Antibody substitutions and their predicted effects on binding to KhpA

The target was the bacterial RNA-binding protein KhpA: MHEDQQFLETLVKALVDHPEVVKTNRTVDEMGVLLTLDVHAEDMGKIIGRSGNTAKAIRTLLRVVGMKHDARVNLKINEPEGGRVSRDMEASMEPNGNDVPNEPKSLDQAIDDLKI

The starting antibody Fv, numbered sequentially along each of its VH and VL chains, was: VH: QVQLVQSGAEVKKPGASVKVSCKGSGYTFTDHYMHWVRQAPGQRLEWIGEIKPNSGYIKYNQKFKGRVTLTVDISASTAYMELSSLRSEDTAVYYCARLAAAKVIDIWGQGTLVTVSS VL: DVVMTQSPLSLPVTPGEPASISCRSSQSLDAIIVENPLNWYLQKPGQSPQLLIYGISNRFSGVPDRFSGSGSGTDFTLKISRVEAEDVGVYYCMQNGYAPNTFGQGTKVEIK

The two are predicted to dock like this:
Amino acid sequence: MHEDQQFLETLVKALVDHPEVVKTNRTVDEMGVLLTLDVHAEDMGKIIGRSGNTAKAIRTLLRVVGMKHDARVNLKINEPEGGRVSRDMEASMEPNGNDVPNEPKSLDQAIDDLKI
Amino acid sequence: QVQLVQSGAEVKKPGASVKVSCKGSGYTFTDHYMHWVRQAPGQRLEWIGEIKPNSGYIKYNQKFKGRVTLTVDISASTAYMELSSLRSEDTAVYYCARLAAAKVIDIWGQGTLVTVSS
Amino acid sequence: DVVMTQSPLSLPVTPGEPASISCRSSQSLDAIIVENPLNWYLQKPGQSPQLLIYGISNRFSGVPDRFSGSGSGTDFTLKISRVEAEDVGVYYCMQNGYAPNTFGQGTKVEIK
């Protein structure tokens, strides 16, 4: 297993309640490396985090790991088939004046959301 | 050169099924998600679903729940989309499309016109 | 589903002039399943769609630098700094951050 993929699995398994069903896949082409991530539906909120900050932090760390190998590493978080997370995410993101982030949070804020 | 070559046009009656094929070449077929998208005449593009050939991951647009089946034949580097219980509203050009590592569809098939007429 | 709304829907242009296409999403597209999940496609007459811009602002390989994308949150823009005759067709924005992936209505760019 490649270092970037192993790092992602190790990191995510530490963050979730159902580490045994964590699954990753790796794709390489001329645009870089794509890691795809499957987690238990109940763990989607833990991986995404408030305002997506946990996902942003994971992507930042993967970018650093990729730089060690002169590779751009991208992350796709797969949605569970017919999963409740999609409905909950959709409801919280409805366009009726709900809080909409204007700018991406800094790395420091993402680390704070992870309670480092 | 990366290519996606689709099966030819189909004419179907309401209630029938159609199975469109999409053969990939010029890349490692199992390394990339395959997406399916359709375009009815004069309408916007509509996402049908995605499949990862080597992992068994599949996601469908809920609009087609129960009517669409995505499969692959890895040995033939071919993806398939089957749509059942066809209605006249299913008349469209159906595209397969490859997901690049940049998390975006980068290459599209030539399209397959499916006509459903009563 | 995330609704993508483009304006204008029809854009007659004179070659050499700038053009701008707006795309608005029904909810914020920030950092959920896919980072910066706003993309632009061009469908030339009689052809399949082709990728122009991915991740809001990145030009796909072979796309001229007269094309640029920008935006955040719910508001996104594709700009063509100097329209050429080969740029005619229908432009679509597409979000791939929330399933199902959804496209805008399209903006038909024509030479007037």

Nothing was measured experimentally; all structures and binding effects were computational predictions.

The first design changed VH Tyr33 to Leu and VH Lys59 to His. The tyrosine had touched target Thr36 and hydrogen-bonded to Asn78, while the lysine formed a salt bridge with target Glu79. After these substitutions, predicted affinity was about the same, so the starting antibody remained the working design. In a shifted pose, the leucine met target Lys76 and the histidine rested against Glu79, perhaps offsetting the lost polar bonds.

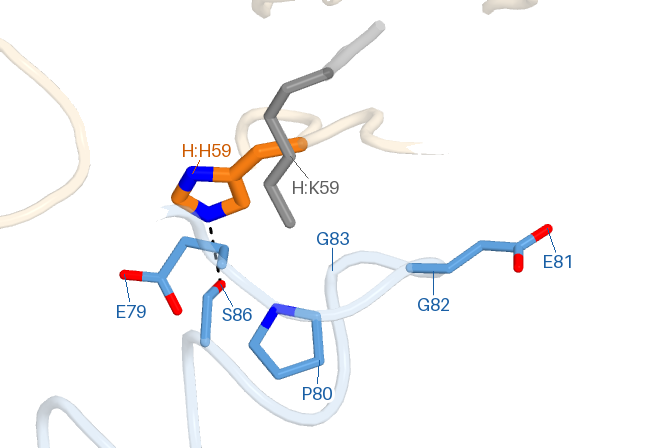
VH Lys59 to His, old side chain gray and new orange, with target Glu79, Pro80 and Glu81 in blue. Dashes in these pictures mark polar contacts in a single prediction; only those that persist from model to model count as bonds in the text.

Next came VL Ile33 to Trp. The isoleucine had contacted target Ile77 and made a backbone hydrogen bond to Arg59. The variant and the working design were predicted to bind about equally. Tryptophan kept both interactions and also reached target Ile48 and Met93, but the extra hydrophobic contact brought no evident benefit, and it was not kept.

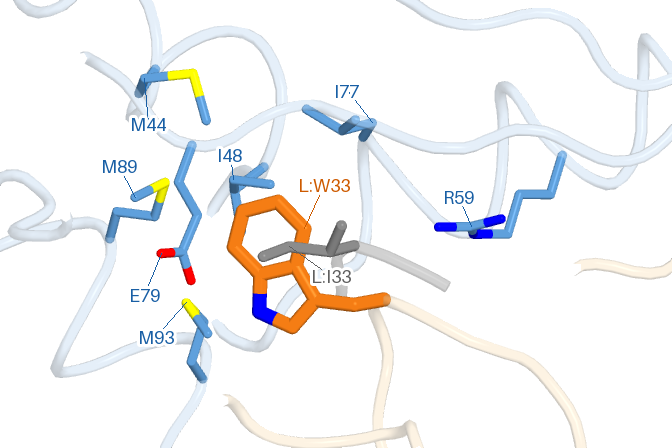
VL Ile33 to Trp, with target Ile48, Arg59, Ile77 and Met93.

VH Tyr57 to Thr replaced a residue that lay against target Asn78 and hydrogen-bonded to the Glu79 backbone. This was expected to weaken binding and was dropped. No reliable structure emerged, though threonine was plausibly too short to reach either partner.

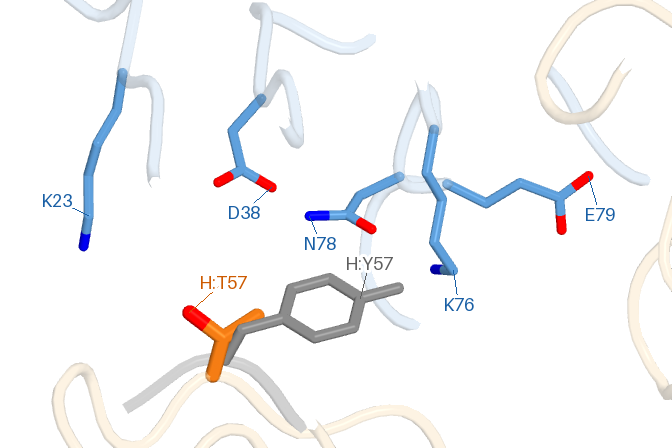
VH Tyr57 to Thr, overlaid on the earlier pose, with target Lys76, Asn78 and Glu79.

VH Ala101 to Leu altered CDR-H3, where the alanine sat against target Gly32 and Val33 and made backbone hydrogen bonds to Asp29 and Asn74. After this substitution, computed affinity was far lower, and alanine stayed. The complex could not be modelled with confidence; a likely explanation was too little room for leucine.

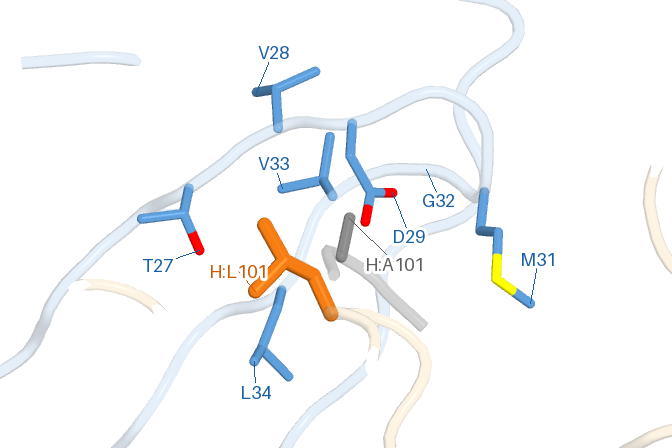
VH Ala101 to Leu, with target Asp29, Gly32 and Val33.

Another design paired VH Tyr33 to Asn with VL Tyr98 to Leu. The VH tyrosine had engaged target Thr36 and Asn78, whereas the VL tyrosine had no consistent partner. The pair was predicted to bind more weakly than the working design and was set aside. Its pose was uncertain, and neither substitution could be blamed individually.

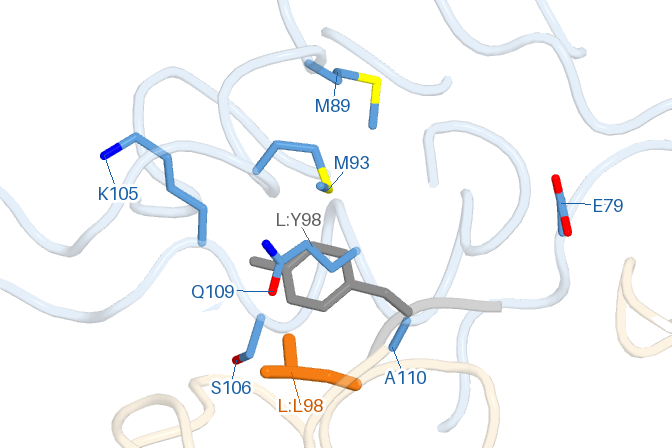
VL Tyr98 to Leu, with target Glu79, Met89 and Met93.

VL Ile32 to Ser removed a hydrophobic CDR-L1 side chain that touched target Ile48 and Gly52. It was expected to improve binding and entered the working design. Serine only grazed target Lys56 and Arg59, but the antibody shifted, bringing VH Ala100 and VH Val104 against target Met31 and VH Asp31 against target Thr27. The smaller residue may have let the heavy chain settle better.

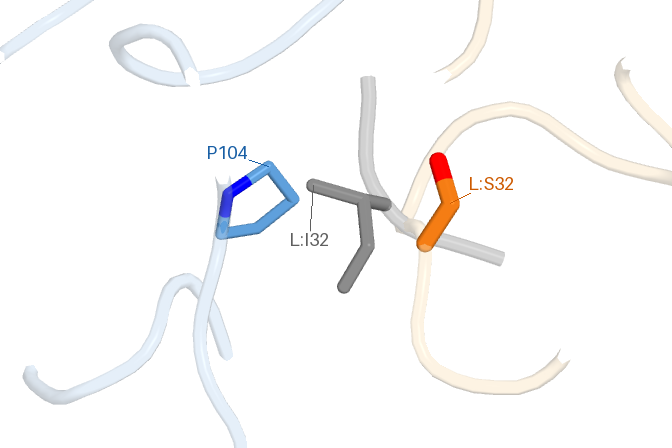
VL Ile32 to Ser, with the old binder overlaid on the new pose and target Pro104 shown.

VH Lys103 to Asn replaced a CDR-H3 residue resting on target Leu34. With this substitution, predicted affinity was higher, and it was carried forward. Asparagine lightly brushed target Leu34, Leu75 and Lys76. The pose moved again, losing the recent Met31 contacts while VL Asp30 gained a backbone hydrogen bond to target Lys56. Removing a positive charge may have helped, since the lysine had started out near target Arg59.

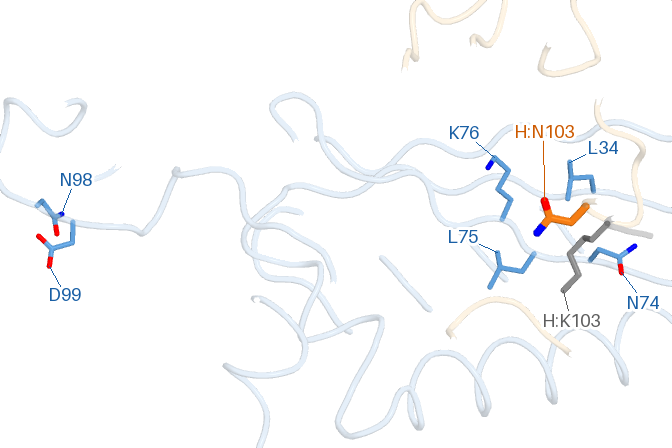
VH Lys103 to Asn, with target Leu34, Asn74, Leu75 and Lys76.

VH Ala101 to Ile returned to the alanine beside target Gly32 and Val33. This variant was predicted to bind far more weakly than the working design and was discarded. Isoleucine touched target Thr27, Asp29, Val33 and Leu34, but the backbone bond to Asp29 disappeared, as did the salt bridge from VH Arg98 to target Glu30. As with leucine, bulk probably displaced a closely fitted loop.

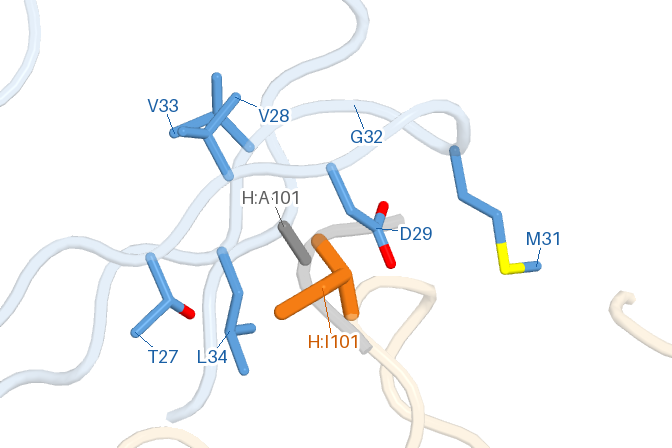
VH Ala101 to Ile, with target Thr27, Asp29, Val33 and Leu34.

The next design combined VH Tyr33 to Asp with VH Lys52 to Leu. The tyrosine had contacted target Thr36, Lys76 and Asn78, and the lysine had hydrogen-bonded to target Asn25. Together they were expected to improve binding, and both were kept. Aspartate formed a salt bridge with target Lys76, leucine lay against Asn25 and Thr36, and VH Asp31 gained backbone hydrogen bonds to target Asn25 and Thr27. Charge pairing was a plausible contributor, although neither substitution was tested alone.

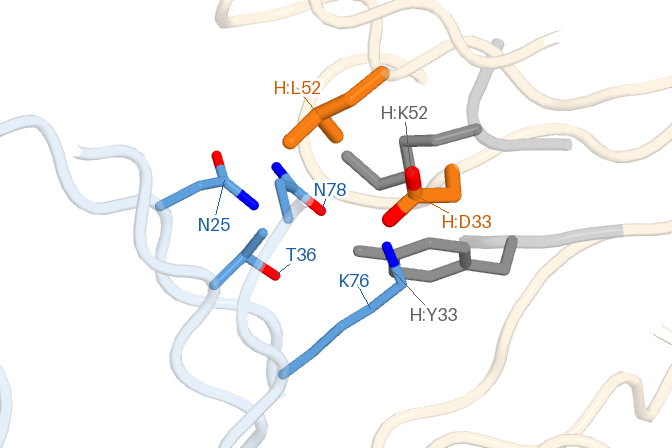
VH Tyr33 to Asp and VH Lys52 to Leu, with target Asn25, Thr36, Lys76 and Asn78.

VL Ile33 to Tyr changed a residue that now touched target Ile48 and Ala55 and retained its backbone bond to Arg59. Afterward, modelled affinity was about the same, so isoleucine stayed. Tyrosine preserved those contacts and added packing against target Ile77 and a hydrogen bond to its backbone. As with tryptophan, the site seemed to accept a ring without rewarding it.

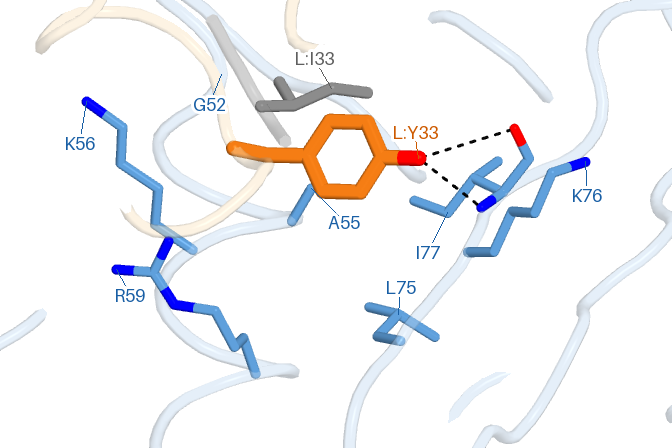
VL Ile33 to Tyr, with target Ala55, Arg59 and Ile77.

VH Leu52 to Trp came together with VH Arg98 to Lys. The leucine had contacted target Asn25 and Thr36, and the arginine had a salt bridge to target Asp29. Compared with the working design, predicted binding was weaker, and neither was retained. Tryptophan kept the same neighbors, but lysine found no stable partner, and VH Asp31 lost its backbone bond to target Asn25. Either lost interaction could have mattered.

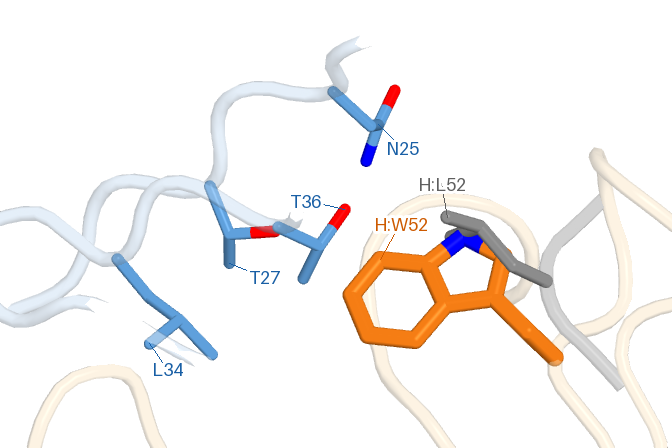
VH Leu52 to Trp, with target Asn25, Thr27, Leu34 and Thr36.

VL Val34 to Gln lengthened a residue that had only skimmed target Arg59. It was expected to improve binding and joined the working design. Glutamine lay against target Lys76 and hydrogen-bonded to the Ile77 backbone, suggesting that its reach and polar tip suited this strand. Elsewhere, VH Lys59 traded its salt bridge with target Glu79 for a hydrogen bond to the Pro80 backbone.

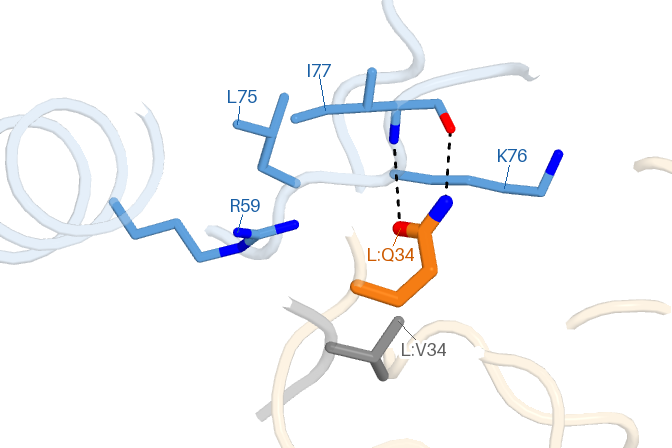
VL Val34 to Gln, with target Arg59, Leu75, Lys76 and Ile77.

VL Ala31 to Leu enlarged a residue with no lasting target contact. After the substitution, predicted affinity was lower, and alanine was retained. Leucine scarcely reached target Glu90. Contacts elsewhere were both gained and lost, leaving no clear explanation.

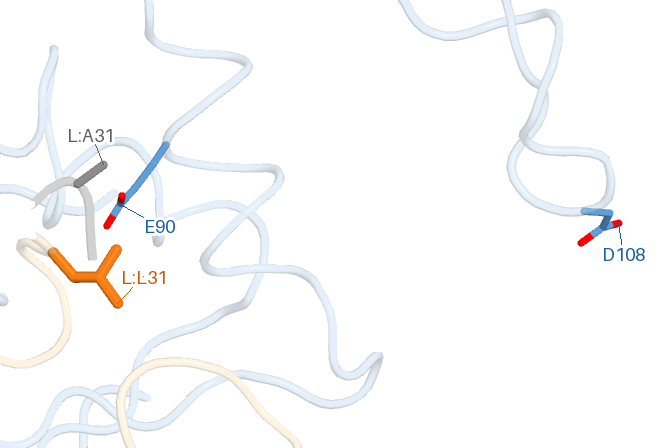
VL Ala31 to Leu, with target Glu90 and Asp108.

VH Asp31 to Asn was paired with VL Gln34 to Trp. The aspartate had made backbone hydrogen bonds to target Asn25 and Thr27, while the glutamine engaged target Lys76 and Ile77. This variant was predicted to bind more weakly than the working design and was not kept. Asparagine preserved the backbone bonds, but tryptophan made only glancing contacts and lacked the bond to target Ile77. That loss was a plausible cause, though the substitutions were not separated.

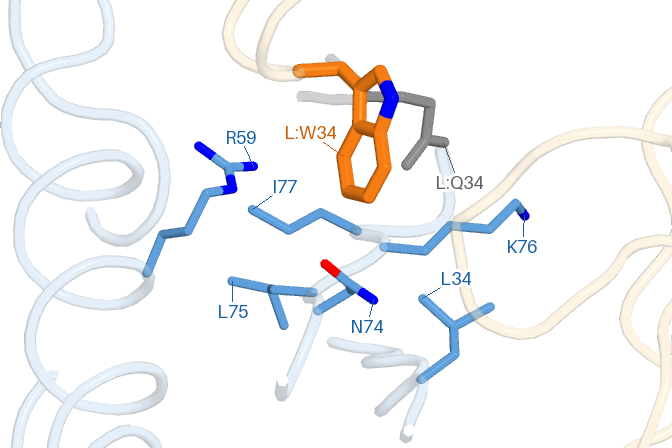
VL Gln34 to Trp, with target Arg59, Leu75, Lys76 and Ile77.

The best design overall carried VH Asp33, VH Leu52, VH Asn103, VL Ser32 and VL Gln34. Its interface was modelled confidently, and it was predicted to bind far better than the start. Its sequence was: VH: QVQLVQSGAEVKKPGASVKVSCKGSGYTFTDHDMHWVRQAPGQRLEWIGEILPNSGYIKYNQKFKGRVTLTVDISASTAYMELSSLRSEDTAVYYCARLAAANVIDIWGQGTLVTVSS VL: DVVMTQSPLSLPVTPGEPASISCRSSQSLDASIQENPLNWYLQKPGQSPQLLIYGISNRFSGVPDRFSGSGSGTDFTLKISRVEAEDVGVYYCMQNGYAPNTFGQGTKVEIK

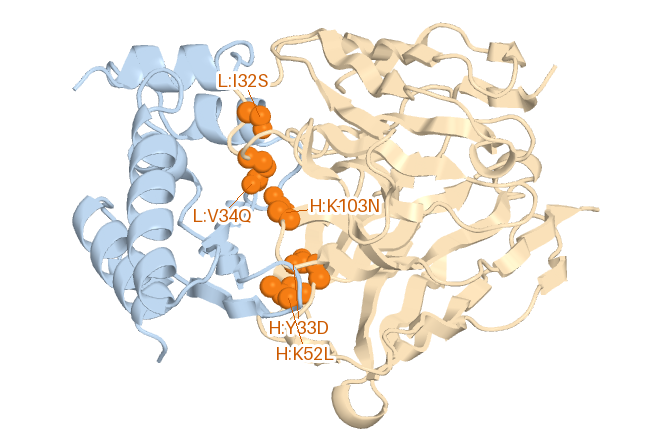
The final complex, with the target pale blue, the binder pale orange and side chains that differ from the start as orange spheres.

The predictions favored a close fit to the target loop around Asp29 to Gly32, with a small alanine at VH position 101, VH Arg98 pairing with target Asp29 and Glu30, and VL Tyr54 and VL Phe60 against target Met31. Around target Lys76, they favored acidic partners, VH Asp33 (tested only with VH Leu52) and VH Glu50, plus a neutral residue at VH position 103. VL Gln34 and VH Tyr57 supplied side chains long enough to hydrogen-bond to the target backbone, while VL position 32 did better small and polar. The changes to avoid were bulk at VH position 101 above all, then shortening VH Tyr57 or enlarging VL Ala31. Aromatic rings at VL position 33 added contacts but no predicted affinity.